# A nanobody against bacterial acylphosphatase: design review

A leucine on a loop of bacterial acylphosphatase sits at the center of this site, surrounded by side chains from the starting nanobody (VHH). All structures and binding effects described here are computed, and none has been measured in a laboratory.

Target sequence: MCRLIAIVRGRVQGVGYRMFVLEHAQRLGLTGYVRNLPDGEVEVVAEGREEALQSLLTYLHRGPLGAIVREVETYWSEPTGAFDRFFIAR

Starting nanobody: QLQLVESGGGLVQAGGSLRLSCTASGSAYDMGWFRQGPGKEREFVAVILISSGSTYYVDSVKGRFTISRDNAKNTLYLQMNSLKSEDTAVYYCAAPGPQPSPVPYWGKGTRVTVSS

Co-folded model of the target and the binder:
């Protein structure tokens, strides 16, 4: 069990990015959230098995077809256990 | 390898409509349309996410274009209404490429010409 925090930069808001992340995170059995940040970035916080988190990270680098992902900044840490599902946060 | 074949392009007067089709040889997580106008770079037009059915559009086509999919036929559609001369382009169907590559699979394109 691991925790991933990712900050995604590029043209990533208004292009379906958060819904894309939600769909893949739920299919991968991850908990946590995705949200838009005020400066145009997207924040992803996910917890689960390391293999699933690595798969999610691959999707974060890609995004939906309409996105231009320029950078994915990542931080790894111990899981908090704070989440029981994956959701879009405000 | 995913194969994508577009059809439905043609010559149409401004204000008219066309429906583009794209047949896919397999499944994808999302599918979308891009276009390349004369002297321009290829630009995003629309995407549909497979699981949710959610759709997203470039601002210049919102309210005029509708992306949809027929899962049984593995076919993607783009309904283009209220066409303008600036919509003249080669339209490409796209799907996610093989991991880890960021490069999409592309179709051959279908030409849409909008005349005044």

Numbering runs sequentially along each chain and follows no antibody scheme. The leucine is target L65. Binder residues D30, F34, V47, A94 and P104 gather around it, and D30 also makes a hydrogen bond to its backbone. Nearby, a target helix presents M19, F20, E23 and H24 to the binder's first two binding loops, CDR1 and CDR2. The target's G14–G16 loop meets binder Y56, while target R62 lies against P96 in the third binding loop, CDR3.

Each round applies one or more swaps to the incumbent, the best design so far, and is judged against it.

## The L65 pocket and the neighboring helix

Round 1 combines G32V and V47I, and the variant is predicted to bind much more weakly. In the incumbent, binder G32 only grazes target L65, while V47 rests against it. Both swaps add bulk and may crowd the leucine, but the variant has no reliable bound structure in which to check this. The starting design stays.

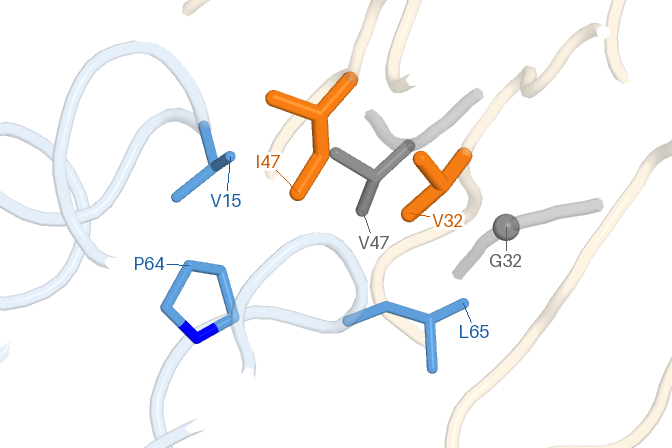
Binder swaps G32V and V47I near target V15, P64 and L65, with old side chains in gray, new ones in orange and target residues in blue. Here and below, any dashes link polar atoms that lie close in one sampled model; the text follows the consensus of the predictions, so the two can differ.

In round 2, S52T with A95P is predicted to be severely damaging. Binder S52 in CDR2 hydrogen-bonds to target E23 through both side chain and backbone, and A95 at the base of CDR3 just brushes target L65. Threonine adds a branch and proline restricts the backbone, so either could distort its loop. No dependable pose emerges, and both are dropped.

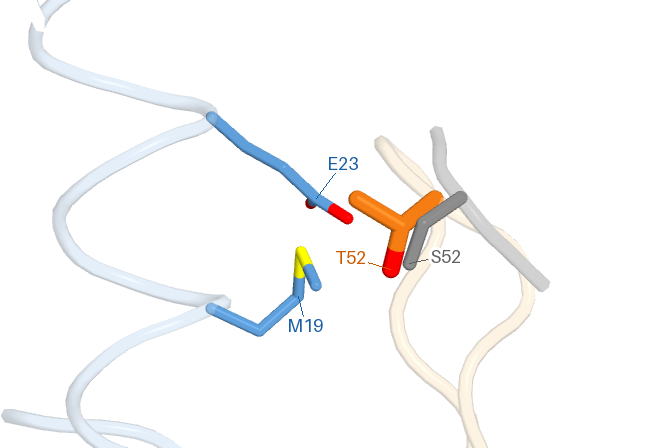
Binder S52T beside target M19 and E23, with the variant laid onto the earlier design's pose.

Round 3 pairs D30Y with P96Q, and predicted binding is far weaker. The swaps replace the aspartate bonded to the backbone of target L65 and the proline lying against target R62. Larger side chains may not fit beside this stretch of target, though their placement is too uncertain to say. The incumbent stands.

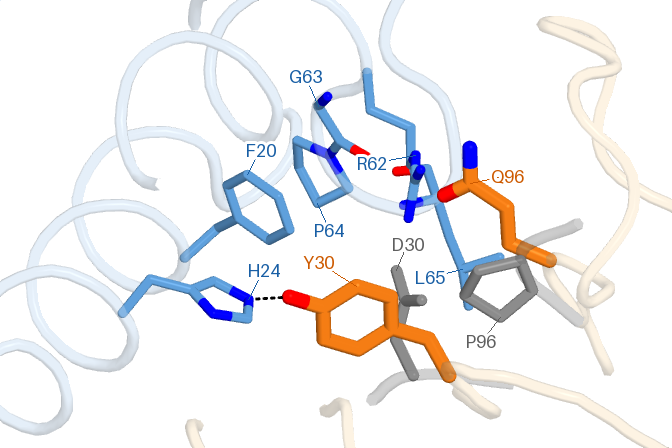
Binder D30Y and P96Q with target F20, H24 and R62 through L65.

Round 4 tries L49F in CDR2, which is predicted to be tolerated, with binding about unchanged. Phenylalanine covers the same target residues as leucine: M19, F20 and E23. Elsewhere, binder F34 gains contact with target G66 and binder F44 with target V15, while binder V47 leaves L65 and S52 loses its backbone bond to E23. These shifts may cancel out, and the swap is not kept.

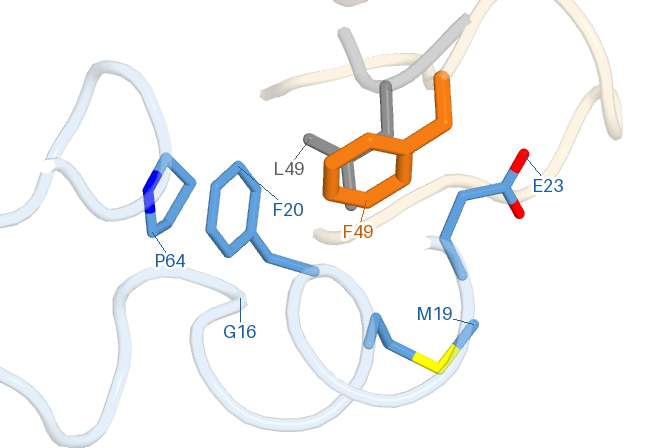
Binder L49F among target G16, M19, F20, E23 and P64.

## CDR3 and the far side of CDR2

With A95E and G97T, the round 5 variant is predicted to bind much more weakly. The original CDR3 residues make only glancing contact, A95 with target L65 and G97 with target R62. The variant cannot be placed with confidence and is set aside. Small residues may matter here for the shape of the loop, even though they touch little.

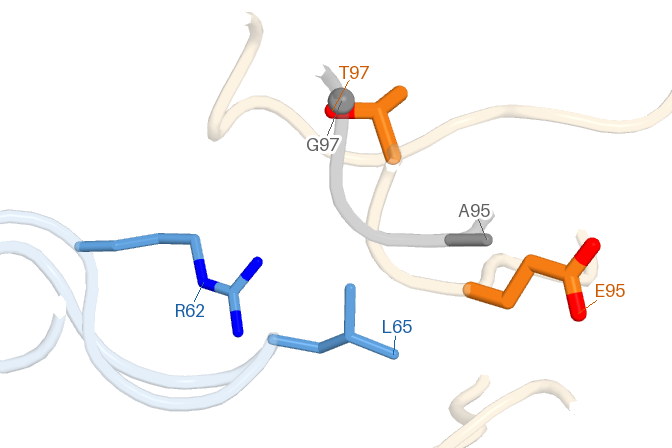
Binder A95E and G97T near target R62 and L65.

Round 6 brings G32T and Y56R, a pair predicted to be strongly damaging. Binder G32 sits at the edge of contact with target L65, and Y56 lies over target V15 and G16. The variant finds no convincing pose and is discarded. As in round 1, a branched residue replaces G32, which is consistent with crowding, but neither round isolates that swap.

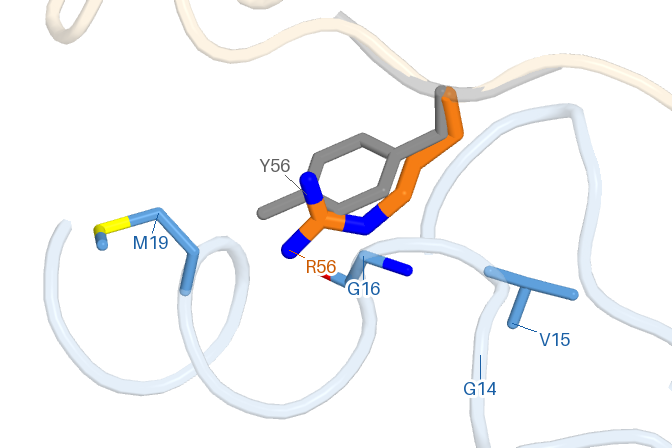
Binder Y56R by target G14, V15, G16 and M19, with the variant overlaid on the earlier design's pose.

Round 7 introduces S54Y and P102E, and the design is predicted to bind more tightly. In CDR2, S54 scarcely reaches target M19, whereas Y54 settles against it, a good pairing of an aromatic ring with methionine. Binder position 102 has no steady target contact before or after. Binder Y29 also gains contact with target R27, and binder P100 with target T58. The tyrosine offers the more visible explanation, but the two effects are not separated. Both swaps enter the incumbent.

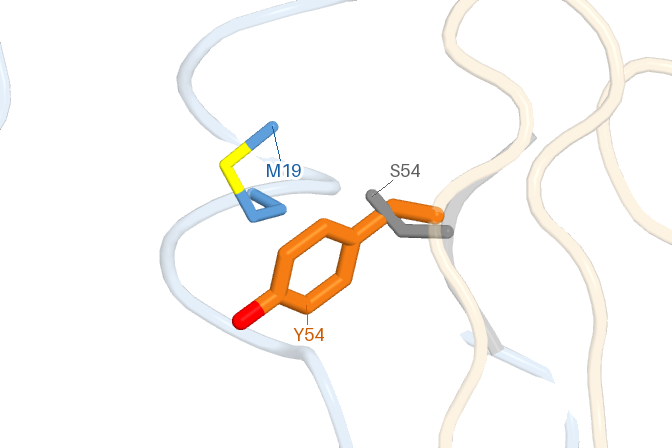
Binder S54Y next to target M19.

## The backbone of the target's loops

In round 8, Y29F with P104R is predicted to bind more weakly. Binder F29 keeps the tyrosine's contacts with target H24, R27 and Y59. In CDR3, R104 touches target L65 as the proline does and adds a hydrogen bond to its backbone. These contacts do not explain the loss, and the incumbent is unchanged.

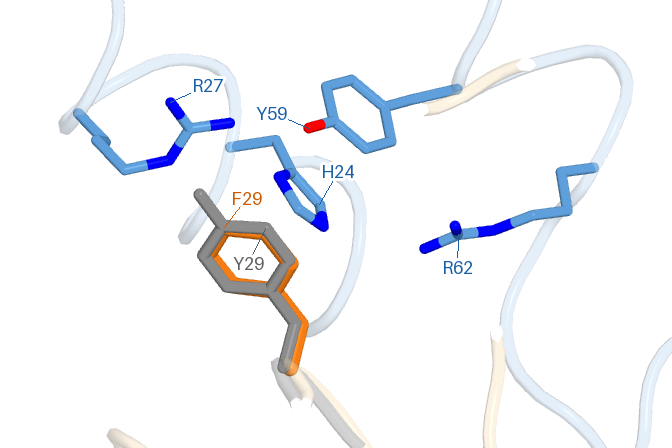
Binder Y29F among target H24, R27, Y59 and R62.

D30K, alone in round 9, is predicted to be severely damaging. In this incumbent, binder D30 forms a salt bridge with target R62 as well as its bond to the L65 backbone. Lysine cannot accept that hydrogen bond and would bring a positive charge near the arginine, which plausibly explains why no credible complex appears. D30 stays.

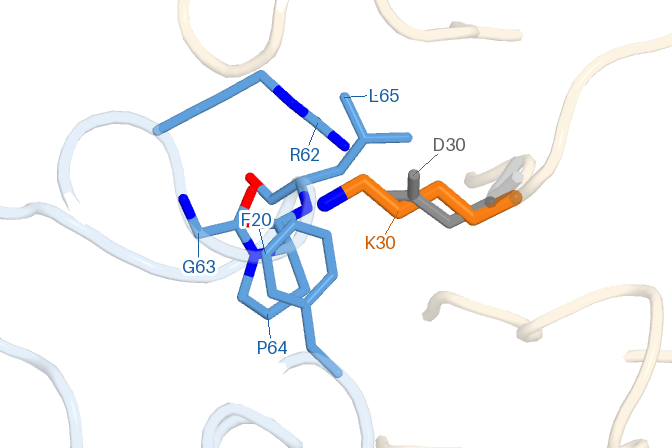
Binder D30K near target F20 and R62 through L65, with the variant placed on the earlier design's pose.

Round 10 tests Y56Q, and predicted binding is essentially level. Glutamine keeps the tyrosine's contacts with target G14 and V15 and adds G16, while binder V47 loses touch with target L65. This glycine-rich loop offers mostly backbone, so it may accept an amide as readily as a ring. The incumbent retains Y56.

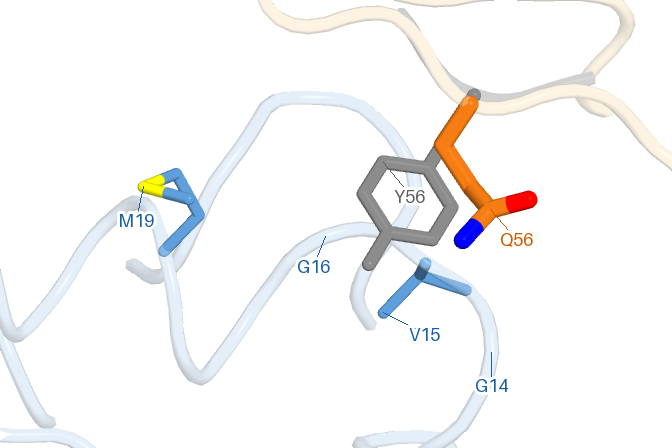
Binder Y56Q beside target G14, V15, G16 and M19.

Round 11 makes the swap P96W and is predicted to weaken binding greatly. Binder P96 fits against target R62 and L65, whereas the tryptophan variant has no trustworthy pose. The large ring may not fit, or CDR3 may need the proline's rigidity. The swap is dropped.

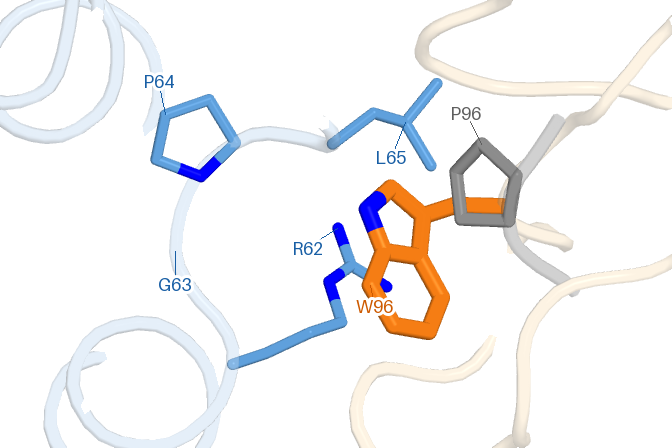
Binder P96W with target R62, G63, P64 and L65.

## Where the helix meets the L65 loop

Round 12 applies L49F to the current incumbent, and the result is predicted to bind more tightly. Binder F49 holds target M19, F20 and E23 and now reaches P64, spanning a largely nonpolar patch between helix and loop. Binder Y29 trades target R27 and Y59 for contact with F20 and a hydrogen bond to E23. The same swap is neutral in round 4, so its benefit appears to depend on S54Y, P102E or both. F49 is carried forward.

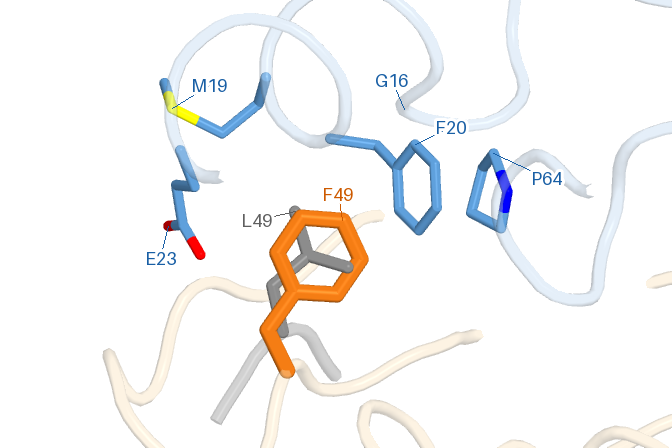
Binder L49F with target G16, M19, F20, E23 and P64.

Y29H and S52K together, in round 13, are predicted to be heavily damaging. Binder H29 retains target H24 but loses F20 and the bond to E23. Binder K52 gives up the serine's bond to E23 and only skims that residue and target Q26, so the opposite charges yield no salt bridge. Binder D30 also loses its bond to the L65 backbone. The loss of these polar anchors probably matters, and neither swap is kept.

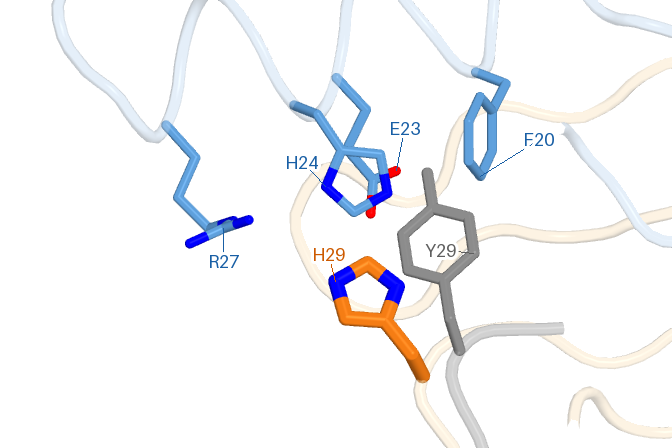
Binder Y29H near target F20, E23, H24 and R27.

Round 14 takes D30Y by itself, and the variant is predicted to bind far more weakly. The aspartate's contact and hydrogen bond with target L65 give way to an uncertain pose. Tyrosine here is thus damaging even without the P96Q of round 3. Together with D30K, this suggests a need for a short hydrogen-bond acceptor, and the incumbent keeps it.

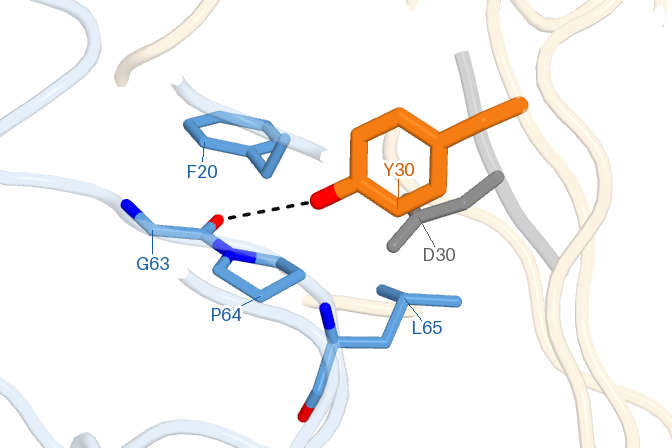
Binder D30Y beside target F20, G63, P64 and L65.

Round 15 returns to Y29F with P104R, and the design is predicted to bind more tightly. Binder F29 loses the hydrogen bond to target E23 but lies against F20, E23 and H24. Binder R104 keeps the proline's contact with target L65 and bonds to the backbone of both L65 and A67, as arginine's several donor groups allow. Binder P100 loses contact with target R62. Only L49F distinguishes this background from round 8, so it may position the interface to suit the pair. Both swaps join the incumbent, with neither tested alone.

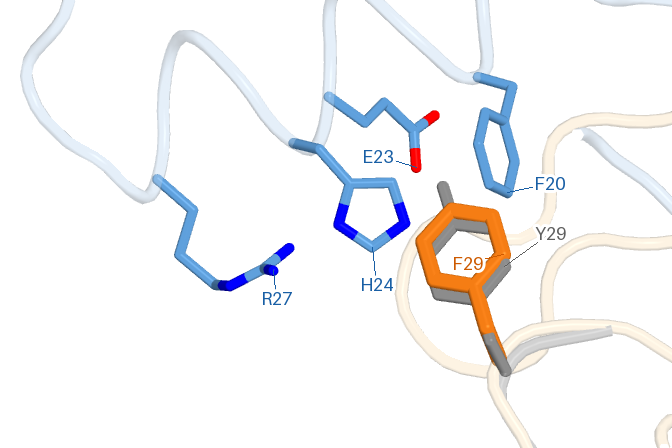
Binder Y29F among target F20, E23, H24 and R27.

## The pocket rim and the M19 flank

In round 16, P96V is predicted to be severely damaging. Binder P96 rests on target L65, and with valine the complex cannot be modelled reliably. Valine is close to proline in size, so bulk alone is an unlikely explanation. Loss of proline's backbone constraint would fit the valine, tryptophan and glutamine variants alike. P96 remains.

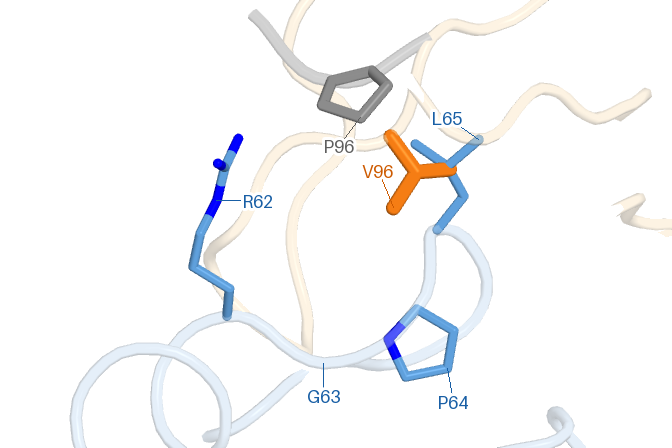
Binder P96V near target R62 through L65, with the variant superposed on the earlier design's pose.

Round 17 combines Y54P and Y56F, giving a design predicted to bind more weakly. Binder P54 still touches target M19, and F56 keeps target V15 and G16 but loses G14. Binder P100 gains contact with target Y59. Proline may strain CDR2, or the missing hydroxyl at 56 may matter, and the pair leaves this open. The incumbent holds.

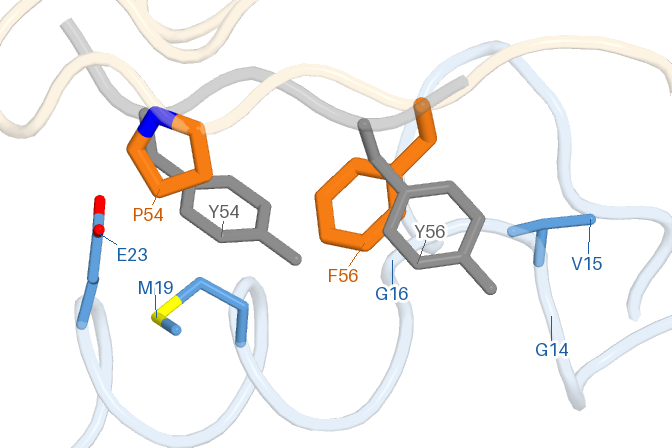
Binder Y54P and Y56F with target G14, V15, G16, M19 and E23.

## The interface as a whole

The best design is the round 15 incumbent, carrying Y29F, L49F, S54Y, P102E and P104R. It has a confidently modelled interface and is predicted to bind much more tightly than the start.

Final nanobody: QLQLVESGGGLVQAGGSLRLSCTASGSAFDMGWFRQGPGKEREFVAVIFISSGYTYYVDSVKGRFTISRDNAKNTLYLQMNSLKSEDTAVYYCAAPGPQPSEVRYWGKGTRVTVSS

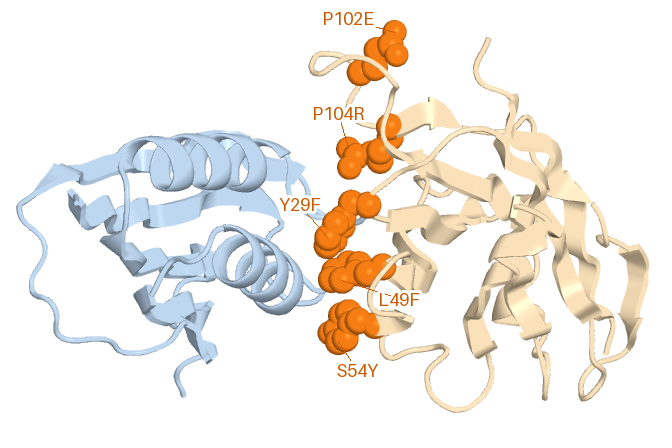
The whole final complex, with the target in pale blue, the binder in pale orange and side chains that differ from the start as orange spheres.

The predictions favor enclosing target L65 with nonpolar residues, here binder F34, V47 and P96, while hydrogen-bonding to the loop's backbone. Aspartate at binder position 30 provides one such anchor. Arginine at 104 provides another, though it is favored only in the company of F29 and F49. Binder F44 covers the adjacent target G66.

Along the target helix, the predictions favor aromatic binder residues: F29 against F20 and H24, F49 between the helix and P64, and Y54 against M19. Binder S52 supplies a small hydrogen-bond donor for target E23, and position 56 accepts tyrosine or glutamine over the G14–G16 loop.

They argue against replacing binder D30 or P96. On the weaker evidence of paired swaps, they also discourage enlarging G32, S52, A95 or G97, and placing histidine at 29 or proline at 54. A swap that preserves the pose without improving predicted binding deserves another test once the surrounding interface has changed.